User: Which surface of the target does this nanobody cover? The target is a GreA/GreB family elongation factor from Paraburkholderia.

Target sequence: MRKKIRYLTELDVARLEKSASEPGAPPSREALLDELLDSAEIVEGAQIAANVVTMNSRVTLVDEGSGGSLTWTVVYPQHADIGAGRLNVFSPAGLALLGAKRGDTVRFTPPGGSTQTLKIEKVLFQPEAAGDLAL

Starting nanobody: DVQLVESGGGLVQPGGSLRLSCAASGDISSINAMGWYRQAPGKQRELVATIFRDGDTLYADSVKGRFTISRDNAKNTVYLQMNSLRPEDTAVYYCNAYGIDDDDRALNYWGQGTLVTVSS

Backbone model:
């Protein structure tokens, strides 16, 4: 199965690298980020397509089997609050979503759980497309 | 097309408050978010606050706890209550309406901007 190419902005990559190396950060974050970057194409924020999930993007996802729907905003760890729909980018789901496009199917396995398969239905908000290249 | 009309800017002392209003008209069926951006001289435009169709909100860290975005759906109007204003909040504030169409094209509509000056 071919690995999907991810599209990341230079700014998001720089901030993710800084976040992964912060004092007290779990050491696994750097390795997880390196794996994501191995499949990534780096794009200028002004040029990234509006249907790509970037940091602080808000997305609707559908479980194609059950038809269930959910809405997440992909955030840096200090802003995470899954009960409010703010998904830590370094979680399995966050890493599966970052850099993916509307229409993509993403797979991830939560710790202690089974593999989840969700389709990105819509990117409701992308900061870059809304004109905030620094968010 | 969407038209946005802002009001409420002005001059205020540090620690003061202002309330900005943005009335939207036209075809808002594709709009997913409305909000406020600001641009200070020599700086890039930055998000201040946005409110989504479902009522959830997003704030810049620099304004969280001081500013509140709200919406009156009957009037298609978004408000920004700005409390505890500081000189660094001085900027032109722009209303934005953001959406994504069926072809994944971003739709951005901007107001003319209203100047907020916070000066001792």
């Amino acid at each position: 199965m071919r690995k999907k190419i991810r599209y990341l902005t230079e700014l998001d990559v720089a901030r993710l690298e800084k976040s992964a190396s912060e004092p007290g950060a779990p050491p696994s974050r750097e390795a997880l980020l390196d794996e994501l970057l191995d499949s990534a194409e780096i794009v200028e924020g002004a040029q990234i397509a509006a249907n790509v999930v970037t940091m602080n993007s808000r997305v609707t996802l559908v479980d194609e089997g059950s038809g269930g729907s959910l809405t997440w905003t992909v955030v840096y760890p200090q802003h995470a609050d899954i009960g409010a729909g703010r998904l830590n980018v370094f979680s399995p789901a966050g890493l599966a979503l970052l850099g993916a496009k509307r229409g993509d199917t993403v797979r991830f396995t939560p710790p202690g759980g089974s593999t989840q398969t969700l389709k990105i239905e819509k990117v409701l908000f992308q900061p870059e497309a809304a004109g905030d290249l620094a968010l | 097309d969407v038209q946005l009309v802002e009001s409420g800017g002005g001059l205020v002392q540090p620690g003061g408050s202002l309330r900005l209003s943005c009335a939207a008209s036209g075809d808002i069926s594709s709009i997913n978010a409305m909000g406020w951006y600001r641009q200070a001289p020599g700086k890039q435009r930055e998000l201040v606050a946005t409110i989504f169709r479902d009522g959830d909100t997003l704030y810049a860290d620099s304004v969280k706890g001081r500013f509140t975005i709200s919406r009156d759906n009957a009037k298609n109007t978004v408000y920004l209550q700005m409390n505890s204003l500081r000189p660094e909040d001085t900027a032109v504030y722009y209303c934005n309406a953001y959406g994504i169409d069926d072809d994944d094209r971003a739709l951005n509509y901007w107001g003319q901007g209203t100047l907020v000056t916070v000066s001792s």

Advisor: It covers strands bearing the target's Arg58, Arg86, Lys122 and Phe125, neighboring loops, and the tail around Ala129 and Asp132. Numbering is sequential along each chain, with no antibody scheme. Structures and outcomes all come from computer prediction, and none is measured in a lab. Each design is compared with the parent sequence, meaning the best so far.

User: What happens with aspartate 54 to serine and aspartate 56 to serine, in the binder's CDR2?

Advisor: Both aspartates form salt bridges with target Arg58, and Asp56 also pairs with target Arg86. Computed binding goes down sharply, leaving no reliable pose. Serine cannot balance arginine's charge, which is a likely cause, though the edits are not separated.

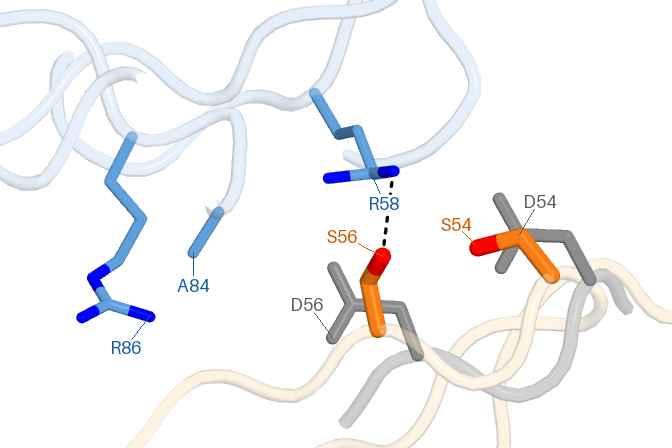
Serines 54 and 56 near target Arg58 and Arg86, with old side chains gray, new ones orange and target residues blue. Only one of the repeated predictions is pictured each time, with dashes for its possible hydrogen bonds; the description keeps to bonds found in a majority of the models.

User: And phenylalanine 52 to glutamate?

Advisor: This CDR2 ring lies against target Arg58 and Phe125. Predicted affinity decreases greatly, and the binder's placement becomes uncertain. A charge that could pair with arginine apparently cannot replace a broad, nonpolar face.

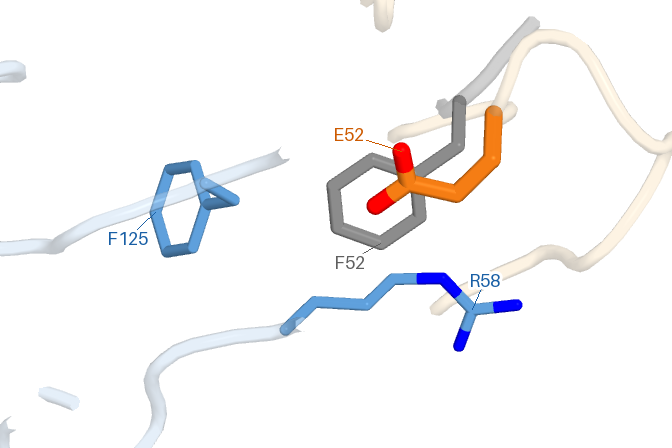
Phenylalanine 52 to glutamate, with target Arg58 and Phe125.

User: What about leucine 107 to isoleucine, in CDR3?

Advisor: Leu107 has no consistent contact with the target. Predicted binding is improved, and this design becomes the parent sequence. Isoleucine makes no lasting contact either, so the contacts do not explain the gain.

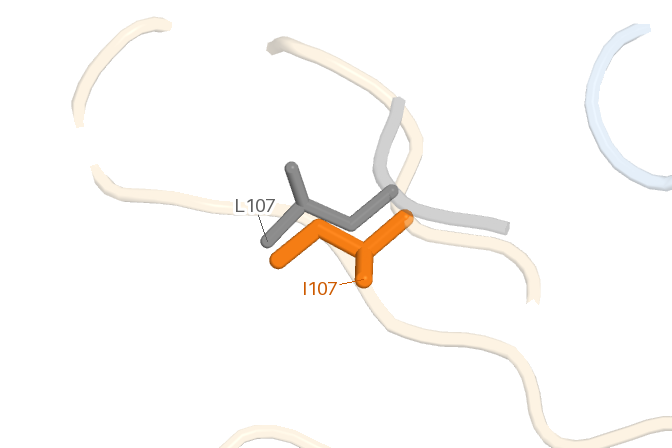
Leucine 107 to isoleucine, with no target residue near enough to draw.

User: How do aspartate 54 to valine and threonine 57 to valine fare?

Advisor: Binder Asp54 pairs with target Arg58, while Thr57 grazes target Arg86. Computed binding goes down steeply. Val54 only brushes Arg58, Val57 has no stable contact, and binder Asp56 loses its bridge to Arg86. The missing salt bridges probably outweigh a new one between binder Asp102 and target Lys122.

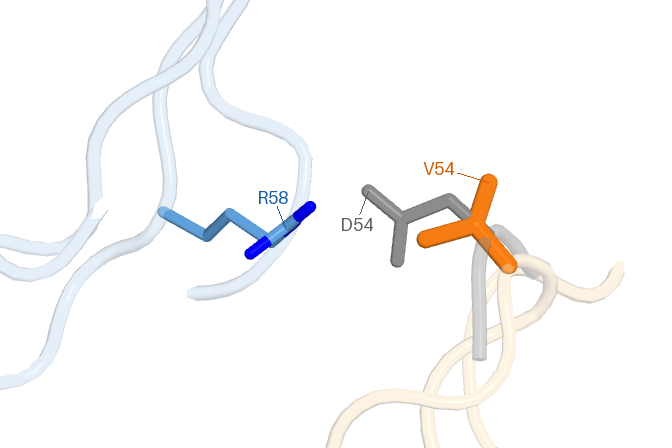
Aspartate 54 to valine, with target Arg58.

User: What of tyrosine 98 to histidine with asparagine 108 to aspartate?

Advisor: In CDR3, Tyr98 rests on target Phe125, Ala129 and Ala130, and Asn108 hydrogen-bonds to the Ala129 backbone. Predicted binding is greatly reduced. His98 keeps the same neighbors, but Asp108 loses the bond. Aspartate's inability to donate a hydrogen bond could be responsible, as could histidine's smaller, more polar ring.

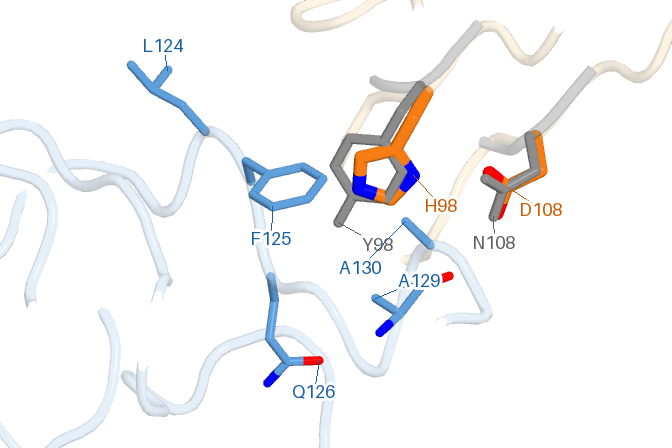
Histidine 98 and aspartate 108, with target Phe125, Ala129 and Ala130.

User: And tyrosine 98 to arginine with aspartate 102 to proline?

Advisor: Besides the Tyr98 packing, there is only a faint contact between binder Asp102 and target Lys122. Predicted affinity decreases markedly. Arg98 reaches target Asp132 and the Pro127 backbone but leaves Ala129, Pro102 makes no steady contact, and the binder shifts. The nonpolar patch may prefer a ring, or proline may distort CDR3.

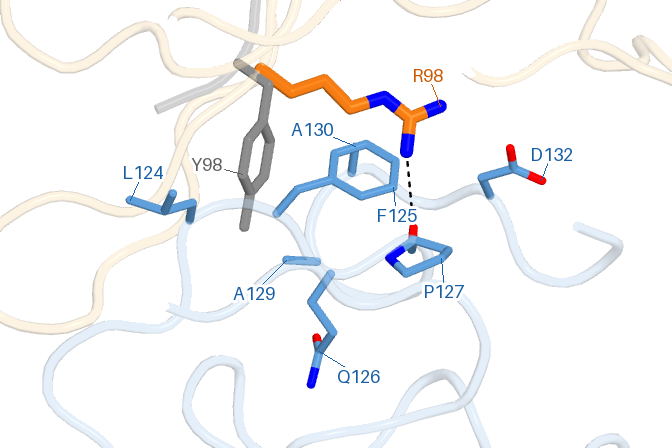
Tyrosine 98 to arginine, with target Phe125, Pro127 and Asp132.

User: What does tyrosine 98 to phenylalanine do alone?

Advisor: The edit removes the hydroxyl from the ring covering target Phe125, Ala129 and Ala130. Predicted binding is essentially unchanged, and the parent sequence keeps tyrosine. Phe98 covers the same residues, suggesting that the hydroxyl is dispensable.

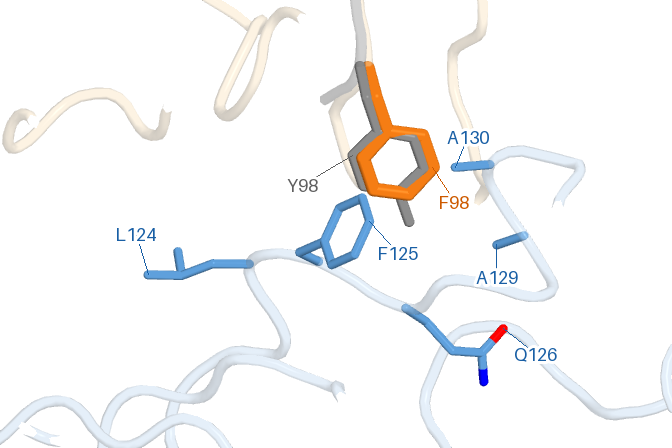
Tyrosine 98 to phenylalanine, with target Phe125, Ala129 and Ala130.

User: What about isoleucine 28 to leucine and aspartate 56 to glycine?

Advisor: Ile28, in CDR1, has no regular target contact, while Asp56 bridges target Arg58 and Arg86. Computed binding goes up, and both edits enter the parent sequence. Leu28 makes no steady contact and Gly56 barely reaches Arg58. Glycine may ease the CDR2 turn, but neither edit is isolated. Asp56 appears expendable, pointing to Asp54 as the costlier loss in the double serine design.

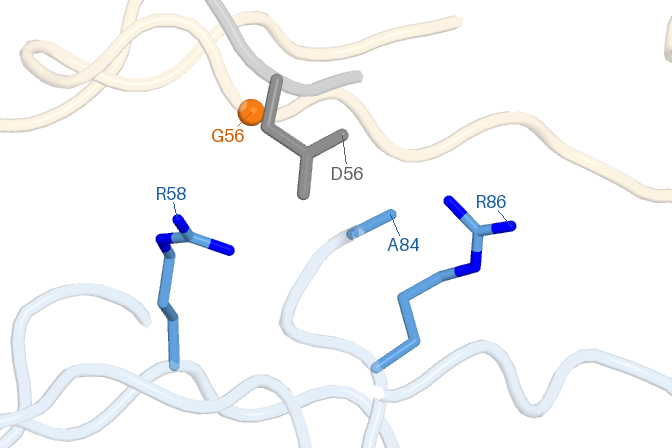
Aspartate 56 to glycine, with target Arg58 and Arg86.

User: How about asparagine 32 to aspartate with glycine 99 to tyrosine?

Advisor: Asn32, in CDR1, touches target Leu124 and hydrogen-bonds to its backbone; Gly99, in CDR3, has no consistent contact. Predicted affinity stays about level, so neither edit is kept. Asp32 trades that bond for a salt bridge with target Lys122, perhaps an even exchange, and Tyr99 finds no lasting partner.

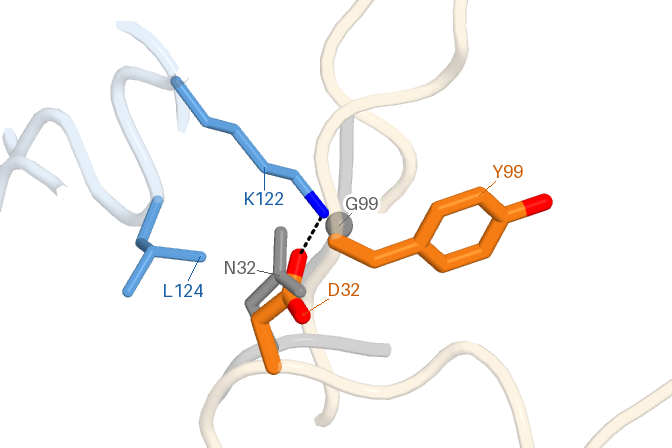
Aspartate 32 and tyrosine 99, with target Lys122 and Leu124.

User: And asparagine 32 to aspartate with methionine 34 to arginine?

Advisor: Asn32 again starts against target Leu124, while Met34, also in CDR1, has no stable target contact. Predicted affinity increases, making this design the parent sequence. Asp32 pairs with target Lys122, binder Ala33 meets target Phe125, and framework Tyr37 meets target Ala130 and Gly131, although binder Leu47 leaves target Leu135. Arg34 makes no steady contact, so it may act indirectly, possibly together with Asp32.

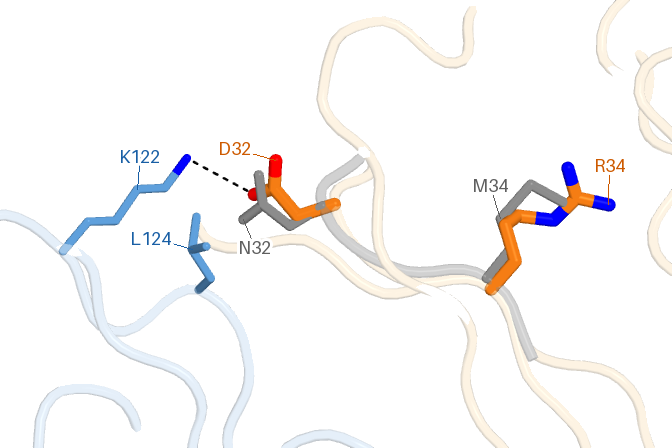
Aspartate 32 and arginine 34, with target Lys122 and Leu124.

User: What happens with alanine 33 to leucine and threonine 50 to serine?

Advisor: Ala33 in CDR1 and Thr50 in CDR2 both press against target Phe125. Computed binding goes down substantially. Leu33 still touches the ring but Ser50 does not, and framework Tyr37 and Arg45 lose contacts with the target's tail. Leucine may crowd the fit, or serine may leave a gap.

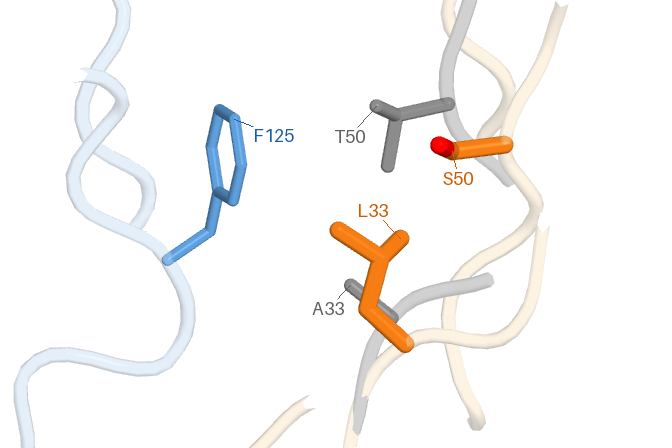
Leucine 33 and serine 50, with target Phe125.

User: What about threonine 57 to valine by itself?

Advisor: Thr57 only skims target Arg86. Predicted binding is about the same, and the parent sequence stands. The similarly shaped valine skims it too, which suggests that losing Asp54 drives the drop in the double valine design.

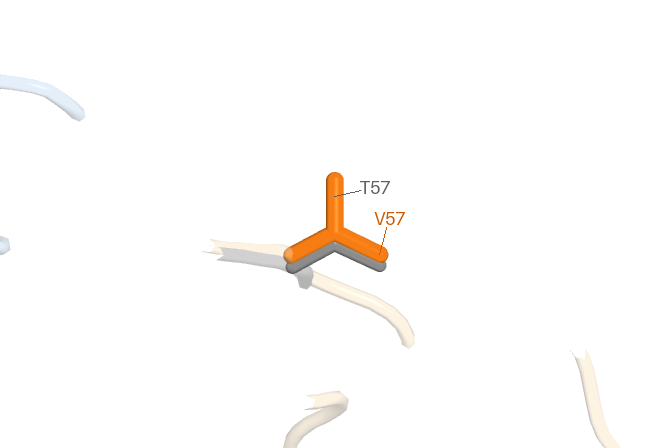
Threonine 57 to valine, with no target residue near enough to draw.

User: And phenylalanine 52 to glutamine with glycine 56 to arginine?

Advisor: Phe52 sits against target Arg58 and Phe125, and Gly56 lightly touches Arg58. Predicted binding is severely reduced, with no trustworthy pose. Losing the ring is a plausible cause, as with glutamate, and the binder's new arginine may also repel Arg58.

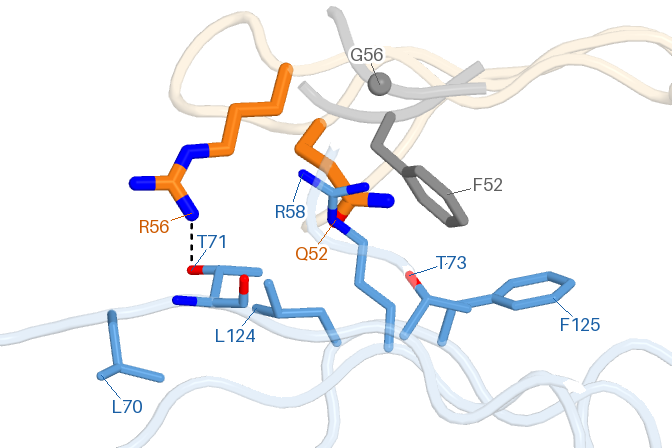
Glutamine 52 and arginine 56, with target Arg58 and Phe125.

User: How does alanine 106 to tryptophan fare?

Advisor: This CDR3 alanine just reaches target Ala50 and Ala129. Predicted affinity decreases drastically, and no dependable complex emerges. There is probably too little room for so large a side chain.

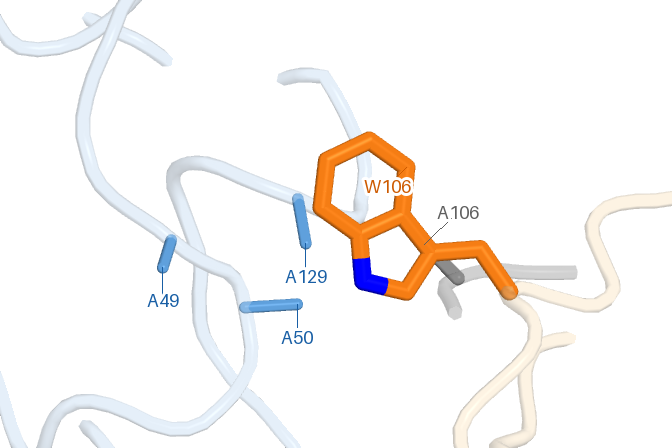
Alanine 106 to tryptophan, with target Ala50 and Ala129.

User: And alanine 106 to proline with asparagine 108 to histidine?

Advisor: Ala106 brushes those same alanines, while binder Asn108 bonds to the target's Ala129 backbone and touches Ala130. Computed binding goes down. Pro106 packs more closely and His108 preserves the asparagine's contacts, but framework Gln44 and Arg45 lose contacts with the target's tail at Gly131 and Leu133. That loosening may outweigh the local gain.

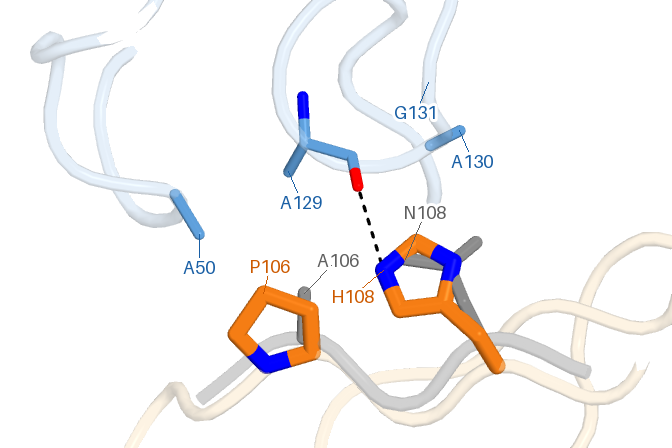
Proline 106 and histidine 108, with target Ala50, Ala129 and Ala130.

User: What about glycine 56 to serine and aspartate 104 to lysine?

Advisor: Gly56 grazes target Arg58, and Asp104, in CDR3, hydrogen-bonds to target Asn51 and pairs with target Arg102. Predicted binding is reduced by a wide margin. Ser56 gains a hydrogen bond to Arg58, but Lys104 loses both partners, and binder Asp103 takes over Arg102. The charge reversal is the likelier cause, though serine may contribute.

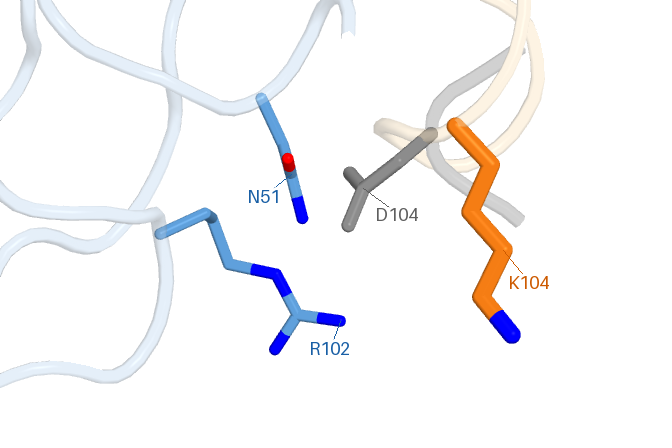
Aspartate 104 to lysine, with target Asn51 and Arg102.

User: Which design is best overall?

Advisor: The one combining isoleucine 28 to leucine, asparagine 32 to aspartate, methionine 34 to arginine, aspartate 56 to glycine and leucine 107 to isoleucine. Its predicted binding is greatly improved over the start, with a confidently modelled interface.

Its sequence: DVQLVESGGGLVQPGGSLRLSCAASGDLSSIDARGWYRQAPGKQRELVATIFRDGGTLYADSVKGRFTISRDNAKNTVYLQMNSLRPEDTAVYYCNAYGIDDDDRAINYWGQGTLVTVSS

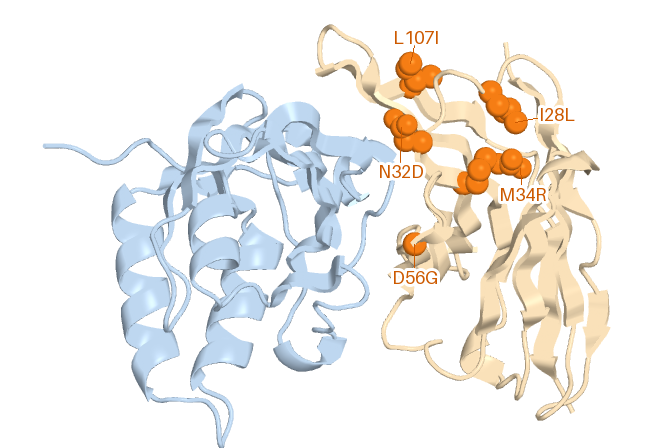
The final complex, with the target pale blue, the binder pale orange and changed side chains as orange spheres.

User: So what does this target want from a binder?

Advisor: The predictions favor a snug nonpolar fit around target Phe125, with phenylalanine at binder position 52, tyrosine or phenylalanine at 98, and the small Ala33 and Thr50 alongside. They favor acidic binder residues facing the target's positive charges: Asp54 at Arg58, Asp104 at Arg102 and, less certainly, Asp32 at Lys122.

The best design also holds the target's tail through binder Tyr37, Gln44, Arg45 and Leu47, and through the hydrogen bond donor Asn108. Binder position 56 does well as glycine, and 57 tolerates valine. The predictions argue against polar replacements for the two rings, great bulk at binder position 106, positive charges facing the target's arginines, and edits that loosen the tail.